The target was an S1 motif domain-containing protein from Actinomycetes.

Target sequence: MSTWDEFVAGHAVGDVVTARVEKVVPFGALLTVDAGFPGLLPGAGALEVGTHVPVRIAEFDADAQRMRFATA

Starting minibinder sequence: SLKERVLRYLIRKYGNSDSEHHRETVRNYLNAPPSRRALPVHYDPDEGRVYAFLRVEVPGGPPRSLFRDFPVEALN

Folding the sequences together gives this model.
């Protein structure tokens, strides 16, 4: 398991990563990357909890150790 | 309304945050016209949690956002 600093050092906005669907809310899906850090994929309503999907990193929120994703 | 309560909470918590990203995102949201900002909110009563996605379009740059989830009691 990597630290947030190690994860961010290895990634950039625009990178495609695989993330697991943790929860679906009306405005998107909550996902977790393999390193354990969460993010939101806005607008994703058809995903199944527990599945892994490719997503693109759109924004880092370093102070909360989370991300906003976009479709890959 | 729940959205109004959530907005006040986010301003209180993140408007003077140590994080420049948080402060600037809240400021940009408040200064933006309604057509360039949104705050979708979802309350999950089984979890007792609120999910909030504050977003704003910034002229000349990428959109900015704050995504947070918290116990509904935090709005008190």
């Amino acid at each position: 398991m990597s630290t947030w600093d190690e994860f961010v050092a290895g990634h950039a906005v625009g990178d495609v990563v695989t993330a697991r669907v943790e929860k679906v809310v009306p405005f998107g899906a909550l996902l977790t990357v393999d390193a354990g850090f969460p993010g939101l994929l806005p607008g994703a309503g058809a995903l199944e909890v527990g599945t892994h999907v490719p997503v693109r990193i759109a924004e880092f929120d370093a102070d909360a150790q989370r991300m906003r994703f976009a479709t890959a | 309304s729940l959205k109004e309560r959530v907005l006040r909470y986010l301003i209180r918590k993140y408007g003077n945050s140590d994080s420049e990203h948080h402060r600037e995102t809240v400021r940009n949201y408040l200064n933006a016209p309604p057509s360039r900002r949104a705050l979708p909110v979802h309350y999950d009563p089984d979890e007792g949690r609120v999910y909030a996605f504050l977003r704003v379009e910034v002229p000349g740059g990428p959109p900015r956002s704050l995504f947070r989830d918290f116990p509904v009691e935090a709005l008190n």

All structures and outcomes described here were computed with a predictive model, and none was confirmed by experiment.

The first mutant combined E20P and P40Y. Binder Glu20, in the second helix, had no stable contact with the target, while Pro40, in the first strand, rested against target Phe27. The pair was computed to be favorable and became the parent sequence. Tyr40 stayed against Phe27, and Pro20 only grazed target Asp63. Elsewhere, binder His21 met target Asp61 and binder Arg64 formed a salt bridge with target Glu59. These indirect gains may explain the result, though neither replacement could be credited alone.

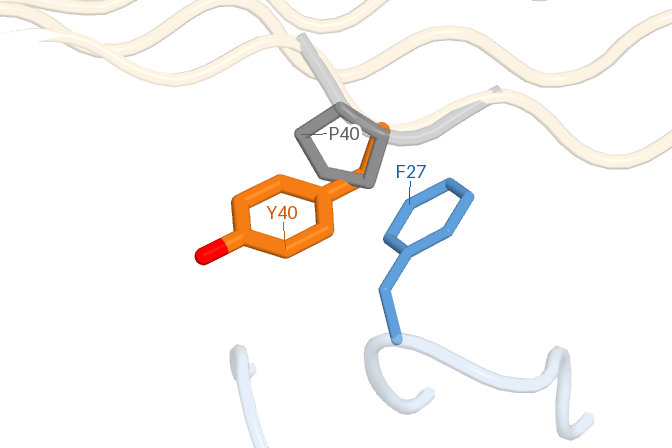
P40Y beside target Phe27, with the old side chain in gray, the new one in orange and the target in blue. In every panel, a dashed line is a polar contact in that particular model; a bond that most other predictions lack is treated as absent in the text.

E47Q, S65F and D69A were tried together. Binder Glu47, in a loop, had formed a salt bridge with target Lys23. In the third strand, Ser65 had hydrogen-bonded to target Glu59 and Arg68, and Asp69 had paired with target Arg66. By the model, this mutant was far less likely to bind. Both salt bridges disappeared, and Phe65 lay across target Glu59, Phe60, Asp61, Met67 and Arg68. Binder Arg55 took over from Arg64 at Glu59, while binder His21 and Pro63 lost their contacts. The added bulk probably could not repay the lost polar interactions.

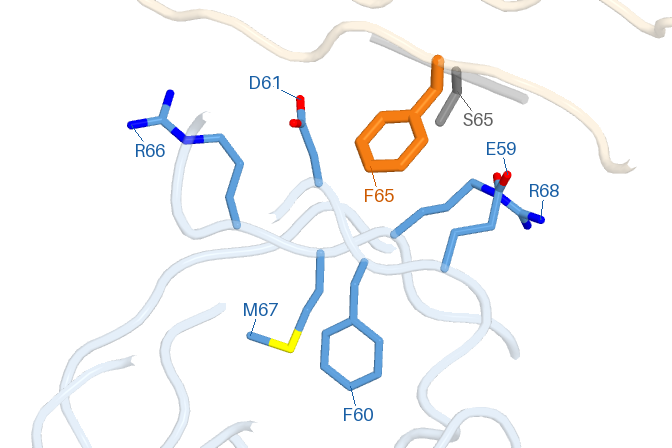
S65F with target Glu59, Phe60, Asp61, Arg66, Met67 and Arg68.

The next mutant carried F53M and R68N. Binder Phe53, in the second strand, had contacted target Phe27, Leu40, Pro42 and Arg68. The binder's own Arg68, in the third strand, had paired with target Asp61. The combination was computed to be strongly unfavorable. Met53 reached only Phe27 and Pro42, and Asn68 merely brushed Leu40. The Arg64 salt bridge and hydrogen bonds from binder His22 and Phe67 were also lost, so reduced hydrophobic coverage and fewer polar links may both have contributed.

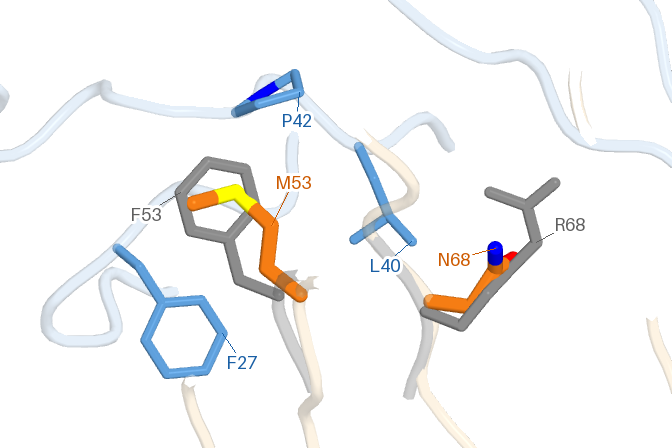
F53M and R68N with target Phe27, Leu40 and Pro42, the old binder superimposed on the new pose.

R68F was then made alone, replacing an arginine that paired with target Asp61 but also lay near the positive charge of target Arg66. This mutant was more likely to bind, by the model, and became the parent sequence. Phe68 settled against target Ala64 and binder His22 packed against Asp61, although binder Phe67 left target Phe27. In this setting, nonpolar contact and relief of charge repulsion apparently outweighed the salt bridge.

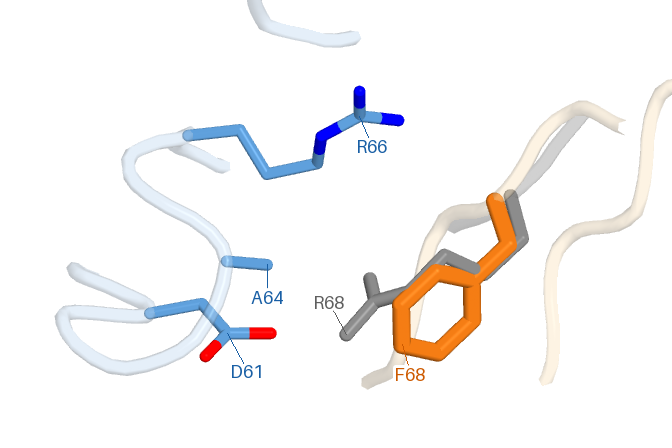
R68F with target Asp61, Ala64 and Arg66.

H21E and Y51F altered a second-helix histidine that touched target Asp61 and a second-strand tyrosine that spanned target Lys23, Val25, Phe27 and Leu30. The pair was computed to be unfavorable and was dropped. Glu21 lay near target Asp63, where the two negative charges would be expected to repel, and Phe51 no longer reached Phe27. Either effect could have been responsible.

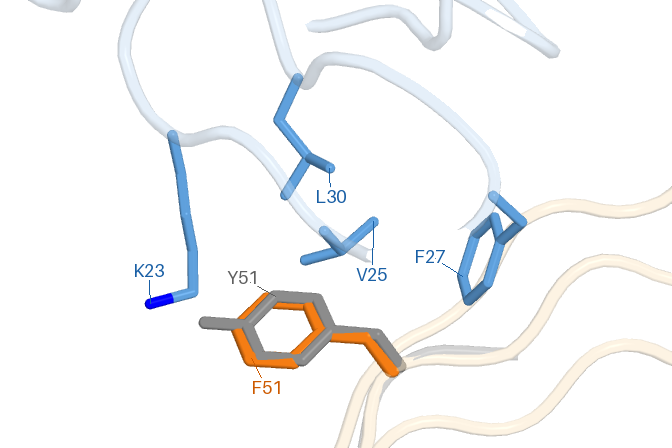
Y51F with target Lys23, Val25, Phe27 and Leu30.

Another mutant combined H22A, R37K and A74E. Binder His22, in the second helix, had hydrogen-bonded to target Asp61 and rested against both Asp61 and Asp63. First-strand Arg37 and loop residue Ala74 had no lasting target contacts. Binding became far less likely, by the model. None of the new residues engaged the target steadily, although binder His21 gained a backbone hydrogen bond to Asp63. Losing the His22 contacts may have mattered in this particular sequence, but that effect could not be separated from the other replacements.

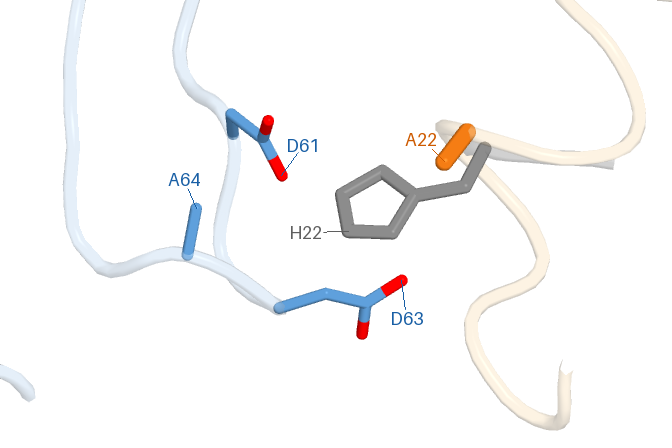
H22A with target Asp61, Asp63 and Ala64.

H22W and Y51K replaced the same histidine beside target Asp61 and Asp63, along with the tyrosine covering target Lys23, Val25, Phe27 and Leu30. The computed effect was strongly unfavorable. Trp22 kept the hydrogen bond to Asp61 and touched target Asp63 and Ala64, but Lys51 lost Val25 and Phe27. Binder Phe67 shifted from target Leu40 to Phe27, and both it and Asp69 lost their bonds to target Arg66. A flexible, charged lysine was probably a poor substitute for a ring on this largely nonpolar patch, especially beside Lys23.

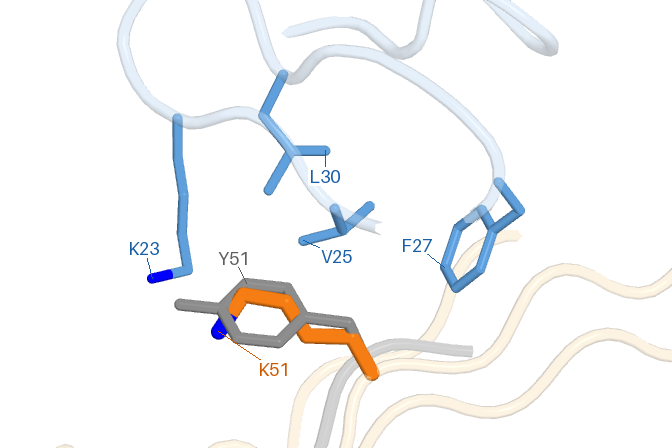
Y51K with target Lys23, Val25, Phe27 and Leu30.

S19D and H21F came next. Binder Ser19, in a loop, had hydrogen-bonded to target Asp63, and His21 had leaned on target Asp61. The model rated this mutant much less likely to bind. Phe21 contacted target Glu59 and Asp61, while binder His42 lost touch with target Phe27. Asp19 gave up the hydrogen bond and placed a negative charge near both target aspartates, making repulsion a plausible part of the explanation.

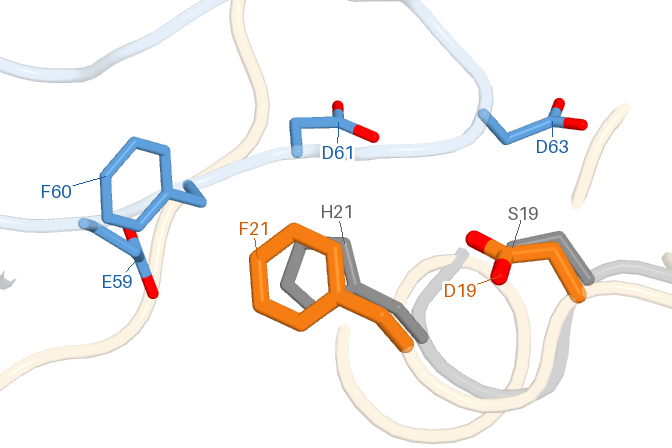
H21F and S19D with target Glu59, Phe60, Asp61 and Asp63.

Y40D and P63Q changed the tyrosine against target Phe27 and a loop proline that made a backbone hydrogen bond to target Arg68. The pair was computed to be roughly neutral, and the parent sequence was retained. Asp40 still touched Phe27, while Gln63 kept the backbone bond and added a further hydrogen bond to the same arginine. Either both positions were tolerant or their effects offset each other.

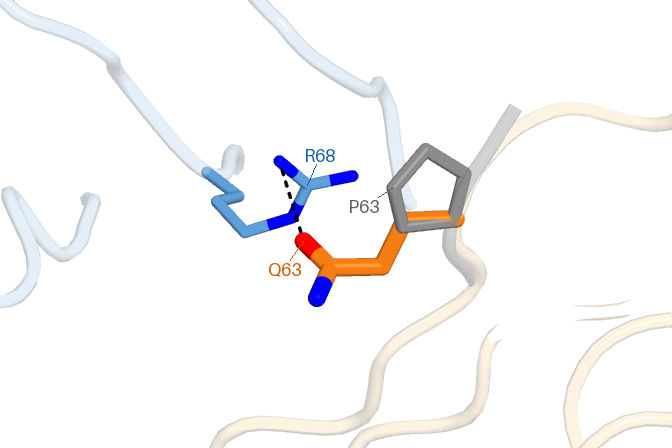
P63Q with target Arg68.

G48N replaced a second-strand glycine that made no persistent contact with the target. By the model, the mutant was about as likely to bind as the parent sequence, and it was not adopted. Asn48 likewise found no partner, which probably explained the lack of effect.

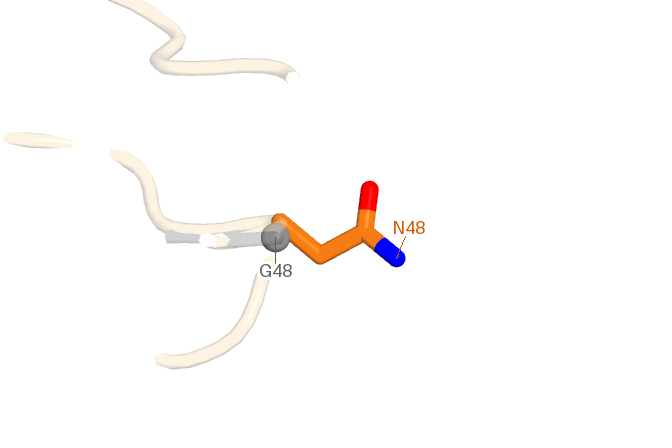
G48N, with no target residue near enough to be drawn.

R64Q changed the third-strand arginine that paired with target Glu59. This replacement was computed to be unfavorable. Gln64 made only glancing contact with Glu59, suggesting that a shorter, neutral side chain could not stand in for the charge pair.

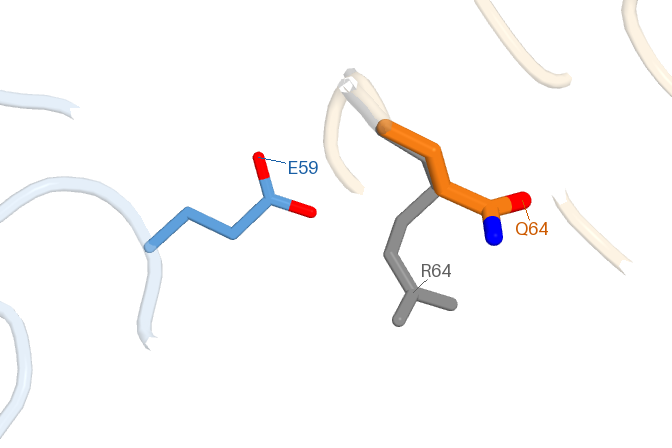
R64Q with target Glu59.

H22A and A74E were then combined with F68R. Binder His22 had engaged target Asp61 and Asp63, Phe68 had touched target Ala64, and Ala74 had no regular partner. The mutant was more likely to bind, by the model, and became the parent sequence. Binder Arg68 recovered its salt bridge to Asp61, while Glu74 remained uninvolved. Binder Ala22 and His21 made backbone hydrogen bonds to Asp63, and Ser19 lost its own bond there. His21 also reached target Glu59, and binder Phe67 returned to target Phe27.

H22A and A74E had fared very poorly alongside R37K and Phe68, and phenylalanine had outperformed arginine while His22 was present. One interpretation was that target Asp61 needed a polar partner, which either binder His22 or binder Arg68 could supply, although the absence of R37K may also have mattered.

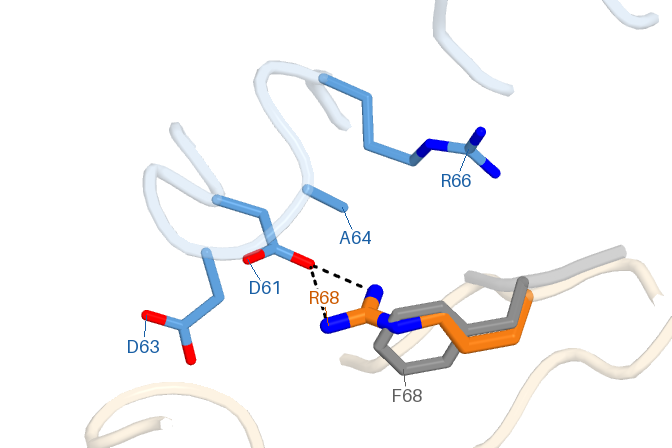
F68R with target Asp61, Asp63, Ala64 and Arg66.

F53D replaced the binder ring lying among target Phe27, Leu40, Pro42 and Arg68. It was computed to be unfavorable. Asp53 retained only Phe27 and Leu40. The binder also lost its backbone bonds to target Asp63 and the bond from Ser65 to target Arg68. A small, charged side chain presumably covered this hydrophobic surface poorly and was costly to remove from water.

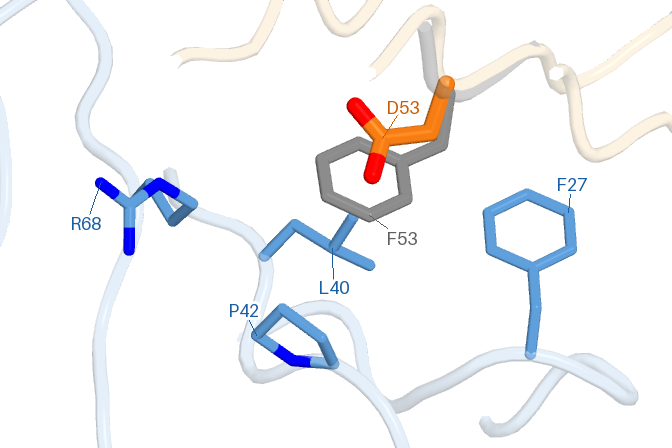
F53D with target Phe27, Leu40, Pro42 and Arg68.

S19N, Y40N and F67H were introduced together. Binder Ser19 had touched target Asp63, Tyr40 had touched target Phe27, and third-strand Phe67 had contacted target Phe27, Leu30 and Leu40, with a backbone hydrogen bond to Arg66. The modelled likelihood of binding hardly changed, and the parent sequence stood. Both asparagines kept their predecessors' contacts. His67 preserved the backbone bond and lay against target Gly39, Leu40 and Arg66. Binder His42 lost Phe27 and Arg64 lost its salt bridge, so the contacts did not fully explain the tolerance.

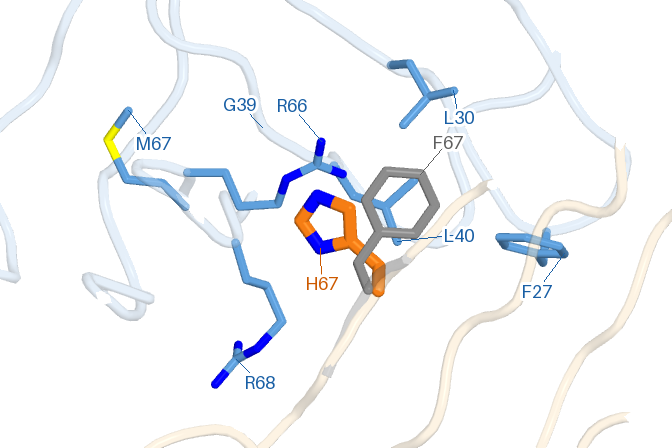
F67H with target Phe27, Leu30, Gly39, Leu40, Arg66, Met67 and Arg68.

A further mutant carried H42Q, R64L and V72A. Binder His42, in the first strand, had covered target Val25, Pro26 and Phe27, Arg64 had paired with target Glu59, and loop residue Val72 had no stable contact. The model made this mutant less likely to bind. Gln42 kept only Pro26, Leu64 scarcely reached Glu59, and binder Tyr51 lost Val25 and Phe27. The missing salt bridge echoed R64Q, and thinner packing around Phe27 may have added to the cost.

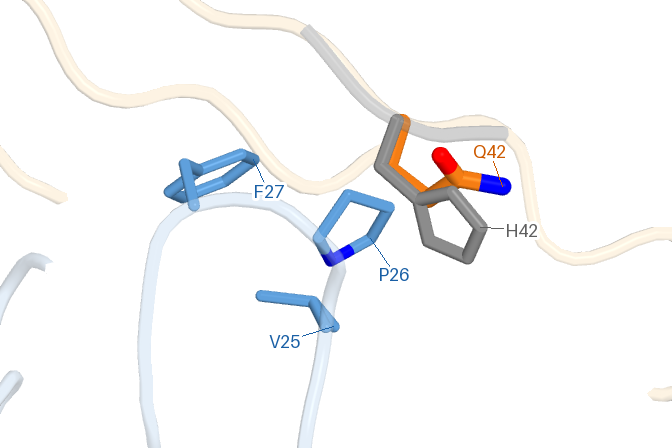
H42Q with target Val25, Pro26 and Phe27.

V41A shortened a first-strand residue that only skimmed target Phe27. It was computed to be about neutral and was not carried forward. Ala41 made the same marginal contact, suggesting that this side chain contributed little to the interface.

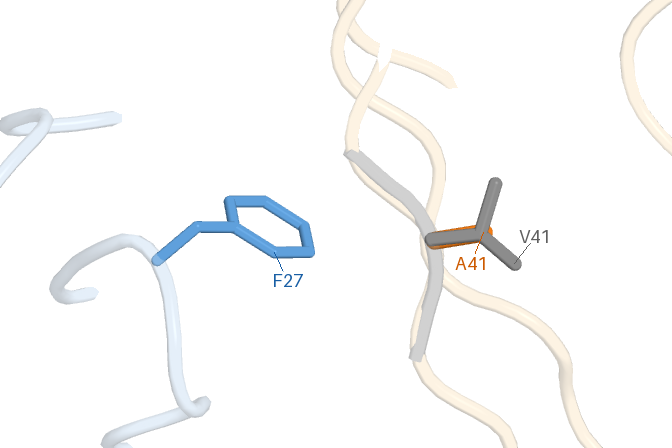
V41A with target Phe27.

The best design overall was the mutant produced by H22A, F68R and A74E. It differed from the start by E20P, H22A, P40Y and A74E, since position 68 had returned to arginine. By the model, it was far more likely to bind than the starting design, and its interface was predicted with confidence.

Final sequence: SLKERVLRYLIRKYGNSDSPHARETVRNYLNAPPSRRALYVHYDPDEGRVYAFLRVEVPGGPPRSLFRDFPVEELN

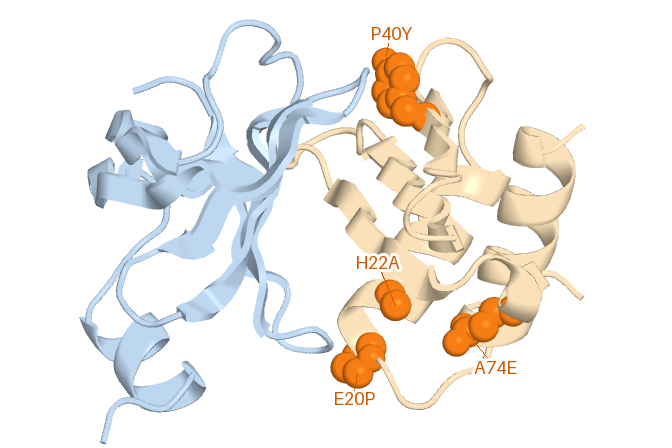
The whole final complex, with the target in pale blue, the binder in pale orange and the side chains that differ from the start as orange spheres.

Taken together, the predictions favored a binder that covered the target's nonpolar surface at Val25, Phe27, Leu30, Leu40 and Pro42 with aromatic rings. The evidence was clearest for binder Phe53, while support for Tyr51 and His42 came from combined replacements. Binder position 67 accepted histidine in a mutant that preserved its backbone bond, and positions 40, 41, 48 and 63 appeared tolerant of the replacements tried.

Around that surface, the predictions favored complementary charges and hydrogen bonds. Target Glu59 was best served by arginine at binder position 64, and target Asp61 by a polar partner, ultimately binder Arg68, with His21 and Ala22 making backbone bonds to target Asp63. Less directly, the results supported keeping binder Glu47 opposite target Lys23, binder Asp69 opposite target Arg66, and a small hydrogen-bonding residue at position 65. The model disfavored mutants that put charges at binder positions 51 or 53, placed acids at positions 19 or 21 beside the target's aspartates, or left target Asp61 without a polar partner.